# Nanobody substitutions at the RsfS interface

The target was the bacterial ribosomal silencing factor RsfS.

Target sequence: MQGTELQQFVIDKLEDSKAQDIVSIDVRGKSNITDCMVICTGTSNRHLMSVAHNLVDDCREAGIMPLGVEGQGISDWIIVDLGELMVHVMQEDSRRMYELEKLWS

Starting nanobody: EVQLVESGGGLVQPGGSLRLSCAASGFTSRALLAIGWVRRAPGKGEELVAYINTIIEKTDYADSVKGRFTISADISKNTAYLQMNSLRVEDTAVYYCAKLGFGNPYEITHWGQGTLVTVSS

All structures and binding effects described here, however plausible, were computed rather than measured.

## CDR loop positions 30, 53, 56 and 103

The first candidate changed binder isoleucine 56 to proline in CDR2 and glycine 103 to tyrosine in CDR3 (numbered sequentially along the chain). The pair was predicted to be damaging, so the starting design remained the reference, meaning the best design so far. Neither design docked convincingly, leaving no contacts to explain the difference.

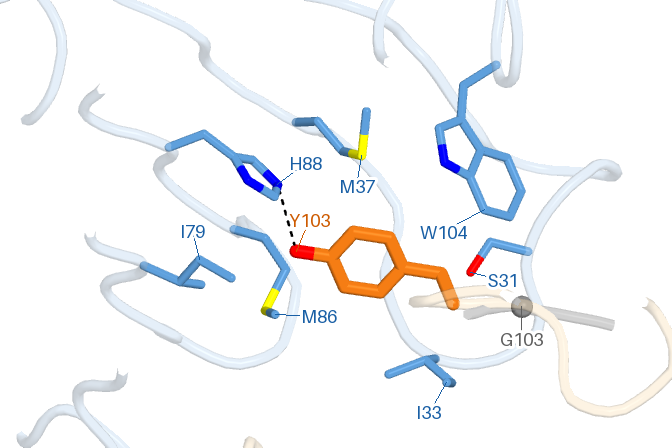
Glycine 103 to tyrosine, with the old binder laid onto the new pose, the old residue gray, the new one orange, and target residues including Ile33, Ile79 and His88 blue. Throughout, dashed lines are the polar contacts of just the one model drawn; the text follows the consensus of the predictions, so the two can differ.

Changing asparagine 53 to histidine in CDR2 was predicted to be tolerated, with no real change. The histidine ring lay against target Trp77, but the substitution was not kept.

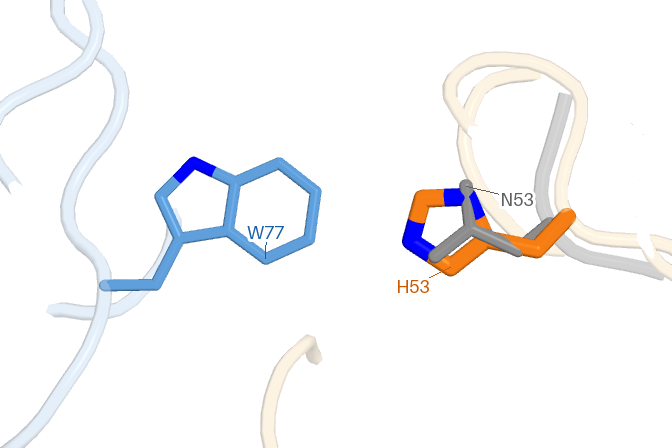
Asparagine 53 to histidine, beside target Trp77.

Isoleucine 56 to histidine was predicted to be damaging. It made a hydrophobic side chain more polar, but the binding mode was too uncertain to show why that mattered.

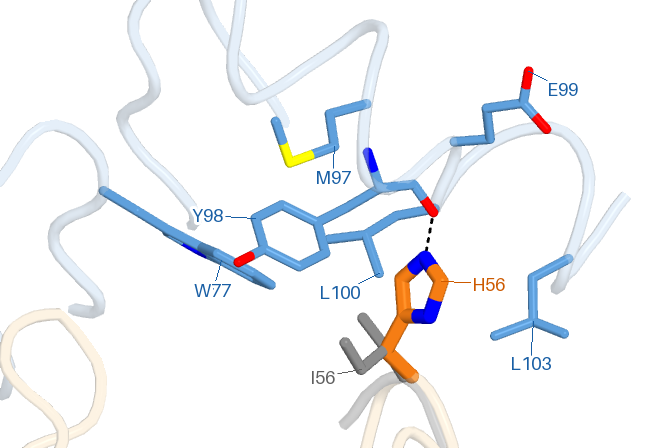
Isoleucine 56 to histidine, with target Trp77, Tyr98 and Leu100.

In CDR1, arginine 30 to glutamate came out as damaging in the prediction. The charge was reversed, and the binder still had no reliable placement.

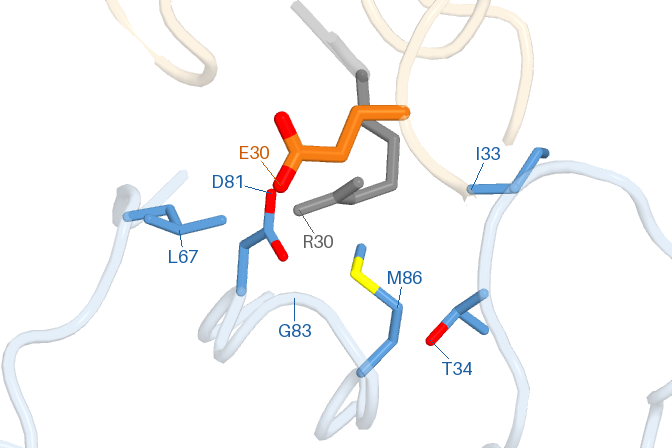
Arginine 30 to glutamate, with target Ile33, Asp81 and Met86.

Combining arginine 30 to tyrosine with isoleucine 56 to phenylalanine was predicted to be damaging. The aromatic pair gave no dependable pose to interpret.

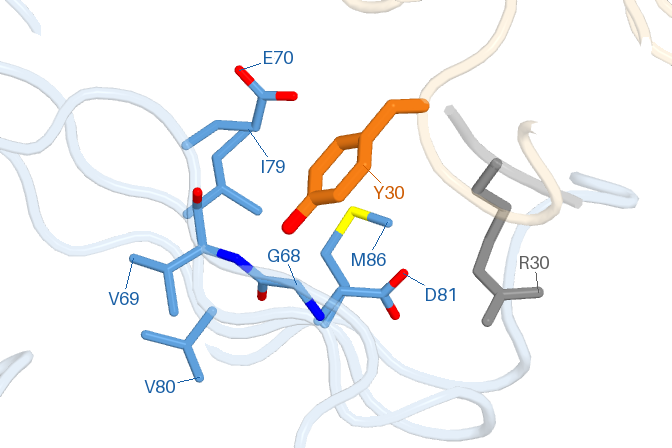
Arginine 30 to tyrosine, with target Glu70, Ile79 and Asp81.

Arginine 30 to lysine was predicted to be advantageous, and this candidate became the reference. The binder now had a defined pose, in which Lys30 rested against target Ile33 and Met86 and met target Asp81 through a salt bridge and a backbone hydrogen bond. That acidic partner could explain why glutamate fared poorly. Arginine is also positive, however, so lysine's slimmer tip probably mattered too.

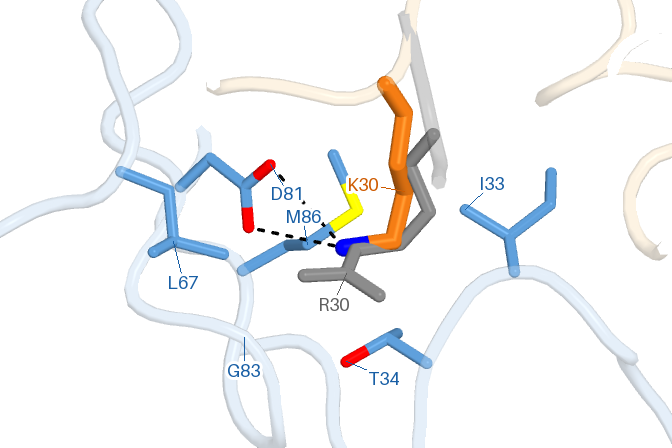
Arginine 30 to lysine, with target Ile33, Asp81 and Met86.

## CDR2 and CDR3 around target Trp77 and Trp104

The next candidate, isoleucine 55 to threonine plus glutamate 57 to leucine in CDR2, was predicted to be damaging. In the reference, binder Ile55 nestled among target Ile33, Trp77 and His88 and made a backbone hydrogen bond to target Trp104, which Glu57 only grazed. After the substitutions, the pose became uncertain. A smaller, polar threonine plausibly suited this largely hydrophobic patch less well, although its effect was not isolated.

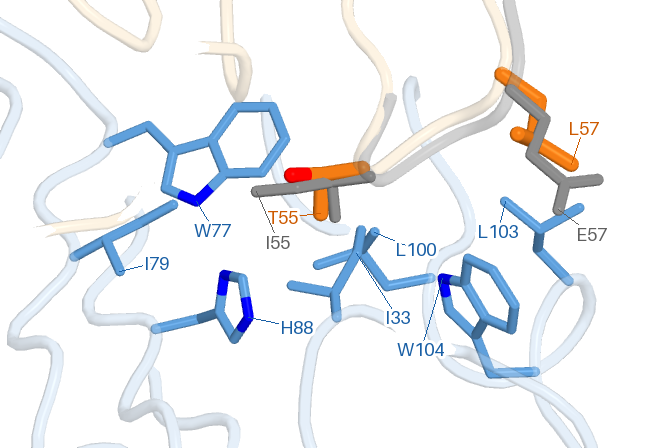
Isoleucine 55 to threonine and glutamate 57 to leucine, with target Ile33, Trp77, His88 and Trp104.

In CDR3, glycine 101 to proline and phenylalanine 102 to proline were together predicted to be advantageous, and both were carried forward. Gly101 had made no lasting contact, while Pro101 brushed target Gly71. Pro102 kept phenylalanine's packing against target Trp77 and Ile79, though not Glu70. Elsewhere, binder Leu33 gained packing against target Ile33 and binder Lys30 hydrogen-bonded to that residue's backbone, while binder Ile75 left target Asn32. Proline restricts the backbone, so the benefit may have come from a stiffer loop.

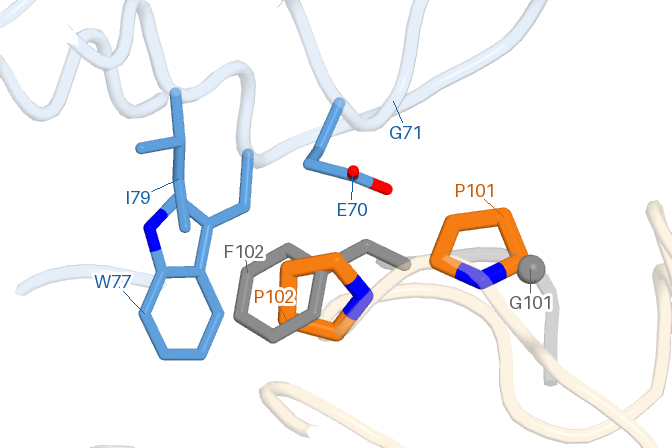
Glycine 101 to proline and phenylalanine 102 to proline, with target Glu70, Gly71, Trp77 and Ile79.

Asparagine 53 to histidine returned alongside glutamate 57 to arginine. Predicted to be advantageous, the pair entered the reference. His53 packed against target Trp77, which asparagine had only skimmed, and the longer Arg57 reached target Leu103 as well as Trp104. Binder Ile55 and Pro102 gained packing with target Leu100 and Glu70, respectively, and the backbones of binder Asn104 and target Asp76 formed a hydrogen bond, although binder Leu33 lost its packing with target Ile33. Histidine alone had been neutral, which hinted at a role for arginine, but that comparison came from a different background.

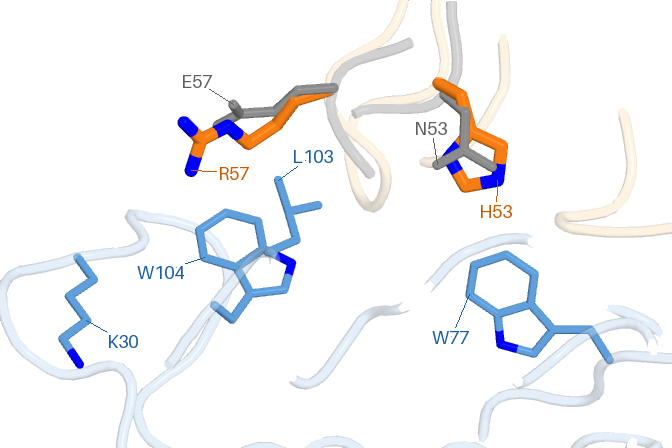
Asparagine 53 to histidine and glutamate 57 to arginine, with target Trp77, Leu103 and Trp104.

Histidine 53 to glutamine with proline 102 to isoleucine was predicted to be strongly damaging. Gln53 hardly reached target Trp77, whereas Ile102 kept proline's partners. In CDR1, binder Ser29 lost its packing with target Leu67 and Asp81, and binder Lys30 its backbone hydrogen bond to Asp81. The loss of either the histidine ring or proline's rigidity may have shifted the binder.

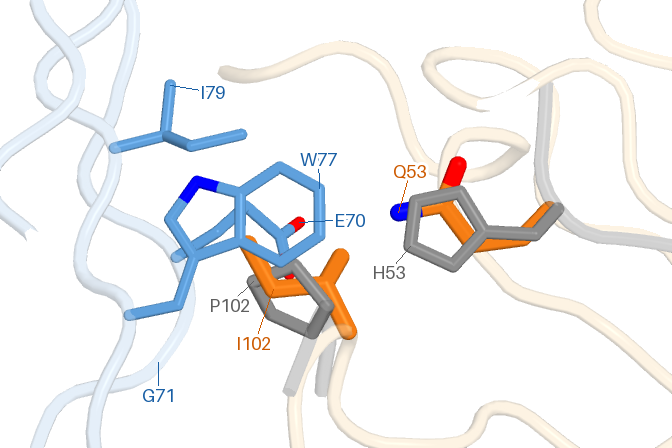
Histidine 53 to glutamine and proline 102 to isoleucine, with target Glu70, Trp77 and Ile79.

## The target's Glu70 strand and the edges of the site

Threonine 28 to histidine in CDR1, with threonine 54 to arginine in CDR2, was predicted to be advantageous, and both were kept. Thr28 had hydrogen-bonded to the backbone of target Leu67. His28 instead lay along target Leu67, Gly68 and Glu70 and hydrogen-bonded to the glutamate. Arg54 replaced faint contacts with target Ile33 and Trp104 by a hydrogen bond to target Asn32. Either longer side chain may have offset binder Ser29's lost backbone bond to target Leu67 and lost packing with Leu67 and Asp81.

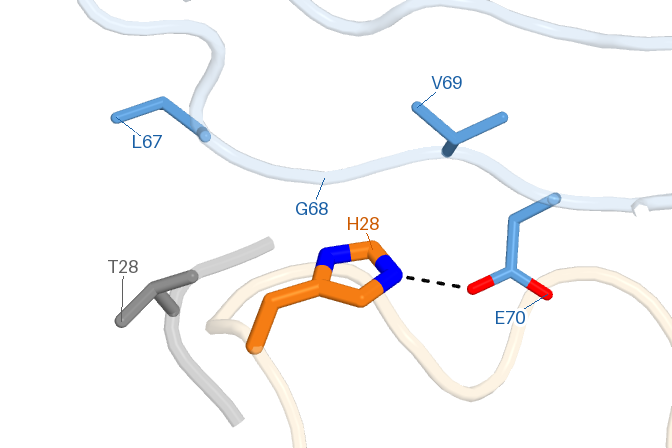
Threonine 28 to histidine, with target Leu67, Gly68 and Glu70.

Shortening binder leucine 33 to alanine in CDR1 was predicted to be severely damaging. Leucine had made only glancing contact with target Glu70, Ile79 and Met86, and alanine still grazed Ile79. However, binder His28 lost its hold on target Glu70, and binder Arg54 its bond to target Asn32, while binder Ile75 gained packing with target Ile33. Leucine therefore probably supported the surrounding loops, a role its own light contacts concealed.

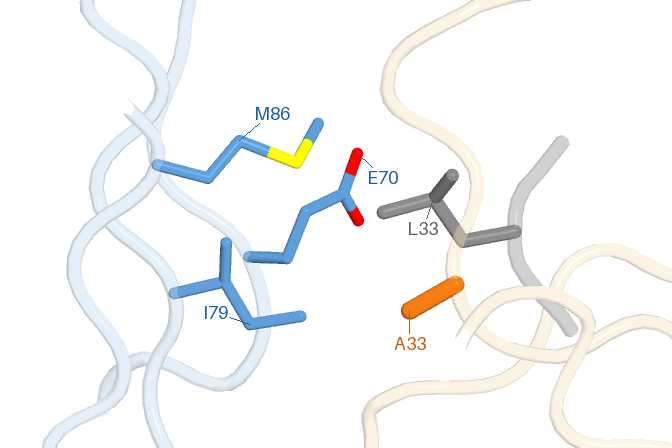
Binder leucine 33 to alanine, with target Glu70, Ile79 and Met86.

For serine 29 to threonine in CDR1 and tyrosine 106 to tryptophan in CDR3, the predicted effect was damaging. Ser29's light touch on target Leu67 and Tyr106's hydrogen bond to target Tyr98 disappeared, and neither replacement found a stable partner. Binder His28 also stopped packing against target Glu70. The added bulk may have fitted poorly at either position.

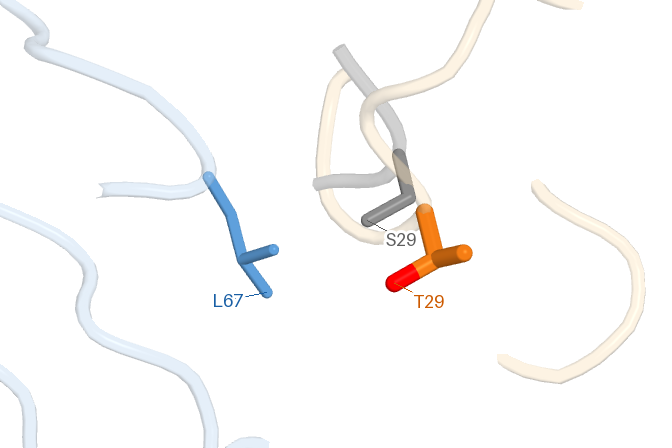
Serine 29 to threonine, with target Leu67.

A candidate carrying alanine 31 to leucine in CDR1 and arginine 57 to asparagine was predicted to be damaging. Leu31 lost alanine's slight contact with target Glu70, and the shorter Asn57 kept target Trp104 but not Leu103. Binder His28 traded its contacts with target Glu70 for a hydrogen bond to the Leu67 backbone, so the cost could have arisen in either loop.

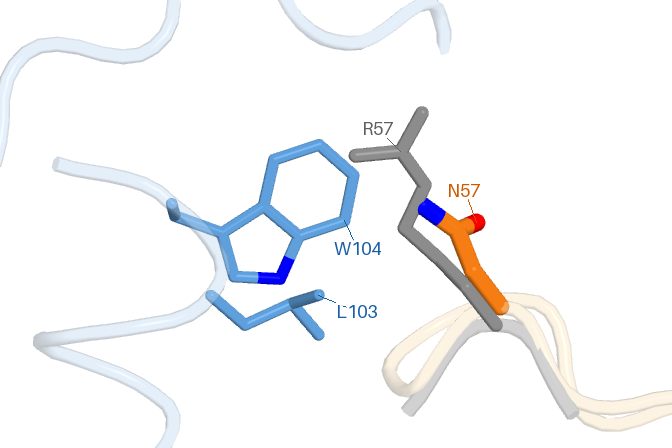
Arginine 57 to asparagine, with target Leu103 and Trp104.

Proline 102 to leucine and tyrosine 106 to phenylalanine were jointly predicted to be highly damaging. Leu102 retained target Glu70, Trp77 and Ile79 but lost Gly71. Phe106, lacking the hydroxyl, could not hydrogen-bond to target Tyr98. These modest contact changes did not fully explain so large an effect, and a looser CDR3 may have contributed.

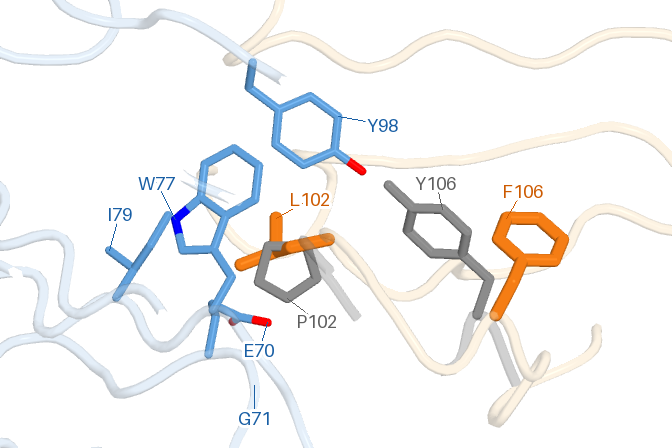
Proline 102 to leucine and tyrosine 106 to phenylalanine, with target Gly71, Trp77 and Tyr98.

Changing histidine 28 to phenylalanine and alanine 31 to histidine was predicted to be strongly damaging. Phe28 still covered target Leu67 and Gly68 but had no polar group for Glu70. His31 hydrogen-bonded to target Asp81 and packed against it and Met86, while binder Lys30 lost its salt bridge to Asp81 and its contacts with target Ile33. The new histidine seemingly gained its contacts at lysine's expense.

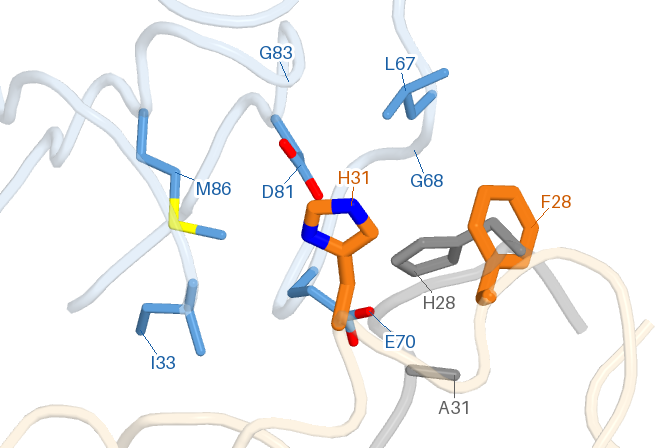
Histidine 28 to phenylalanine and alanine 31 to histidine, with target Leu67, Glu70, Asp81 and Met86.

Histidine 28 to threonine, paired with proline 105 to glycine in CDR3, was predicted to be damaging. Thr28 regained its bond to the backbone of target Leu67 but did not reach Gly68 or Glu70. Gly105 lost proline's packing against target Ile74, and the backbone bond between binder Asn104 and target Asp76 vanished, perhaps because glycine loosened the loop. Restored backbone bonds at binder Ser29 and Lys30 apparently did not compensate.

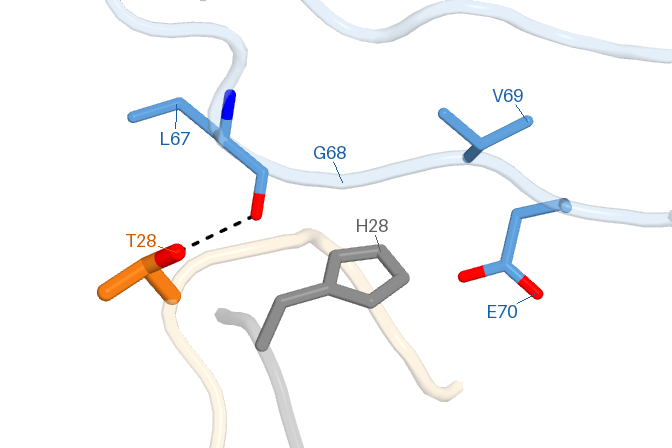
Histidine 28 to threonine, with target Leu67, Gly68 and Glu70.

## The whole interface

The best design carried threonine 28 to histidine, arginine 30 to lysine, asparagine 53 to histidine, threonine 54 to arginine, glutamate 57 to arginine, glycine 101 to proline and phenylalanine 102 to proline. Together these were predicted to be highly advantageous over the start, and the interface was modelled with confidence.

Final nanobody: EVQLVESGGGLVQPGGSLRLSCAASGFHSKALLAIGWVRRAPGKGEELVAYIHRIIRKTDYADSVKGRFTISADISKNTAYLQMNSLRVEDTAVYYCAKLPPGNPYEITHWGQGTLVTVSS

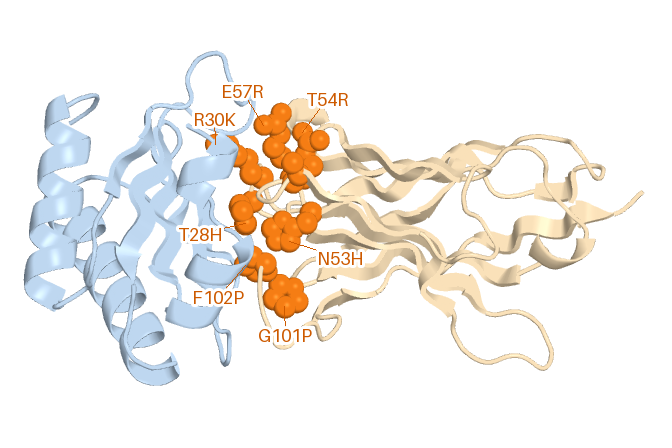
The final complex, with the target pale blue, the binder pale orange and side chains that differ from the start as orange spheres.

The predictions favored a binder that covered the hydrophobic surface around target Trp77 and supplied partners for the nearby acidic residues. In CDR1, that meant lysine at 30 for target Asp81, a hydrogen-bonding ring at 28 for target Glu70, and leucine at 33 as a likely support. In CDR2, they favored histidine at 53 and aliphatic side chains at 55 and 56 around target Trp77, with long arginines at 54 for target Asn32 and at 57 for target Leu103 and Trp104.

In CDR3, the preferred loop had prolines at 101, 102 and 105, with Pro102 against target Trp77 and Ile79 and Pro105 against target Ile74. Binder Lys99 formed a salt bridge with target Glu70, while binder Asn104 and Tyr106 hydrogen-bonded to target Asp76 and Tyr98, respectively.

Single substitutions argued against glutamate at binder position 30, alanine at 33 and histidine at 56. With less certainty, because the substitutions came in pairs, the predictions also disfavored bulk at 31, a polar residue at 55, replacing the CDR3 prolines, and giving up the hydrogen bonds of His28 or Tyr106.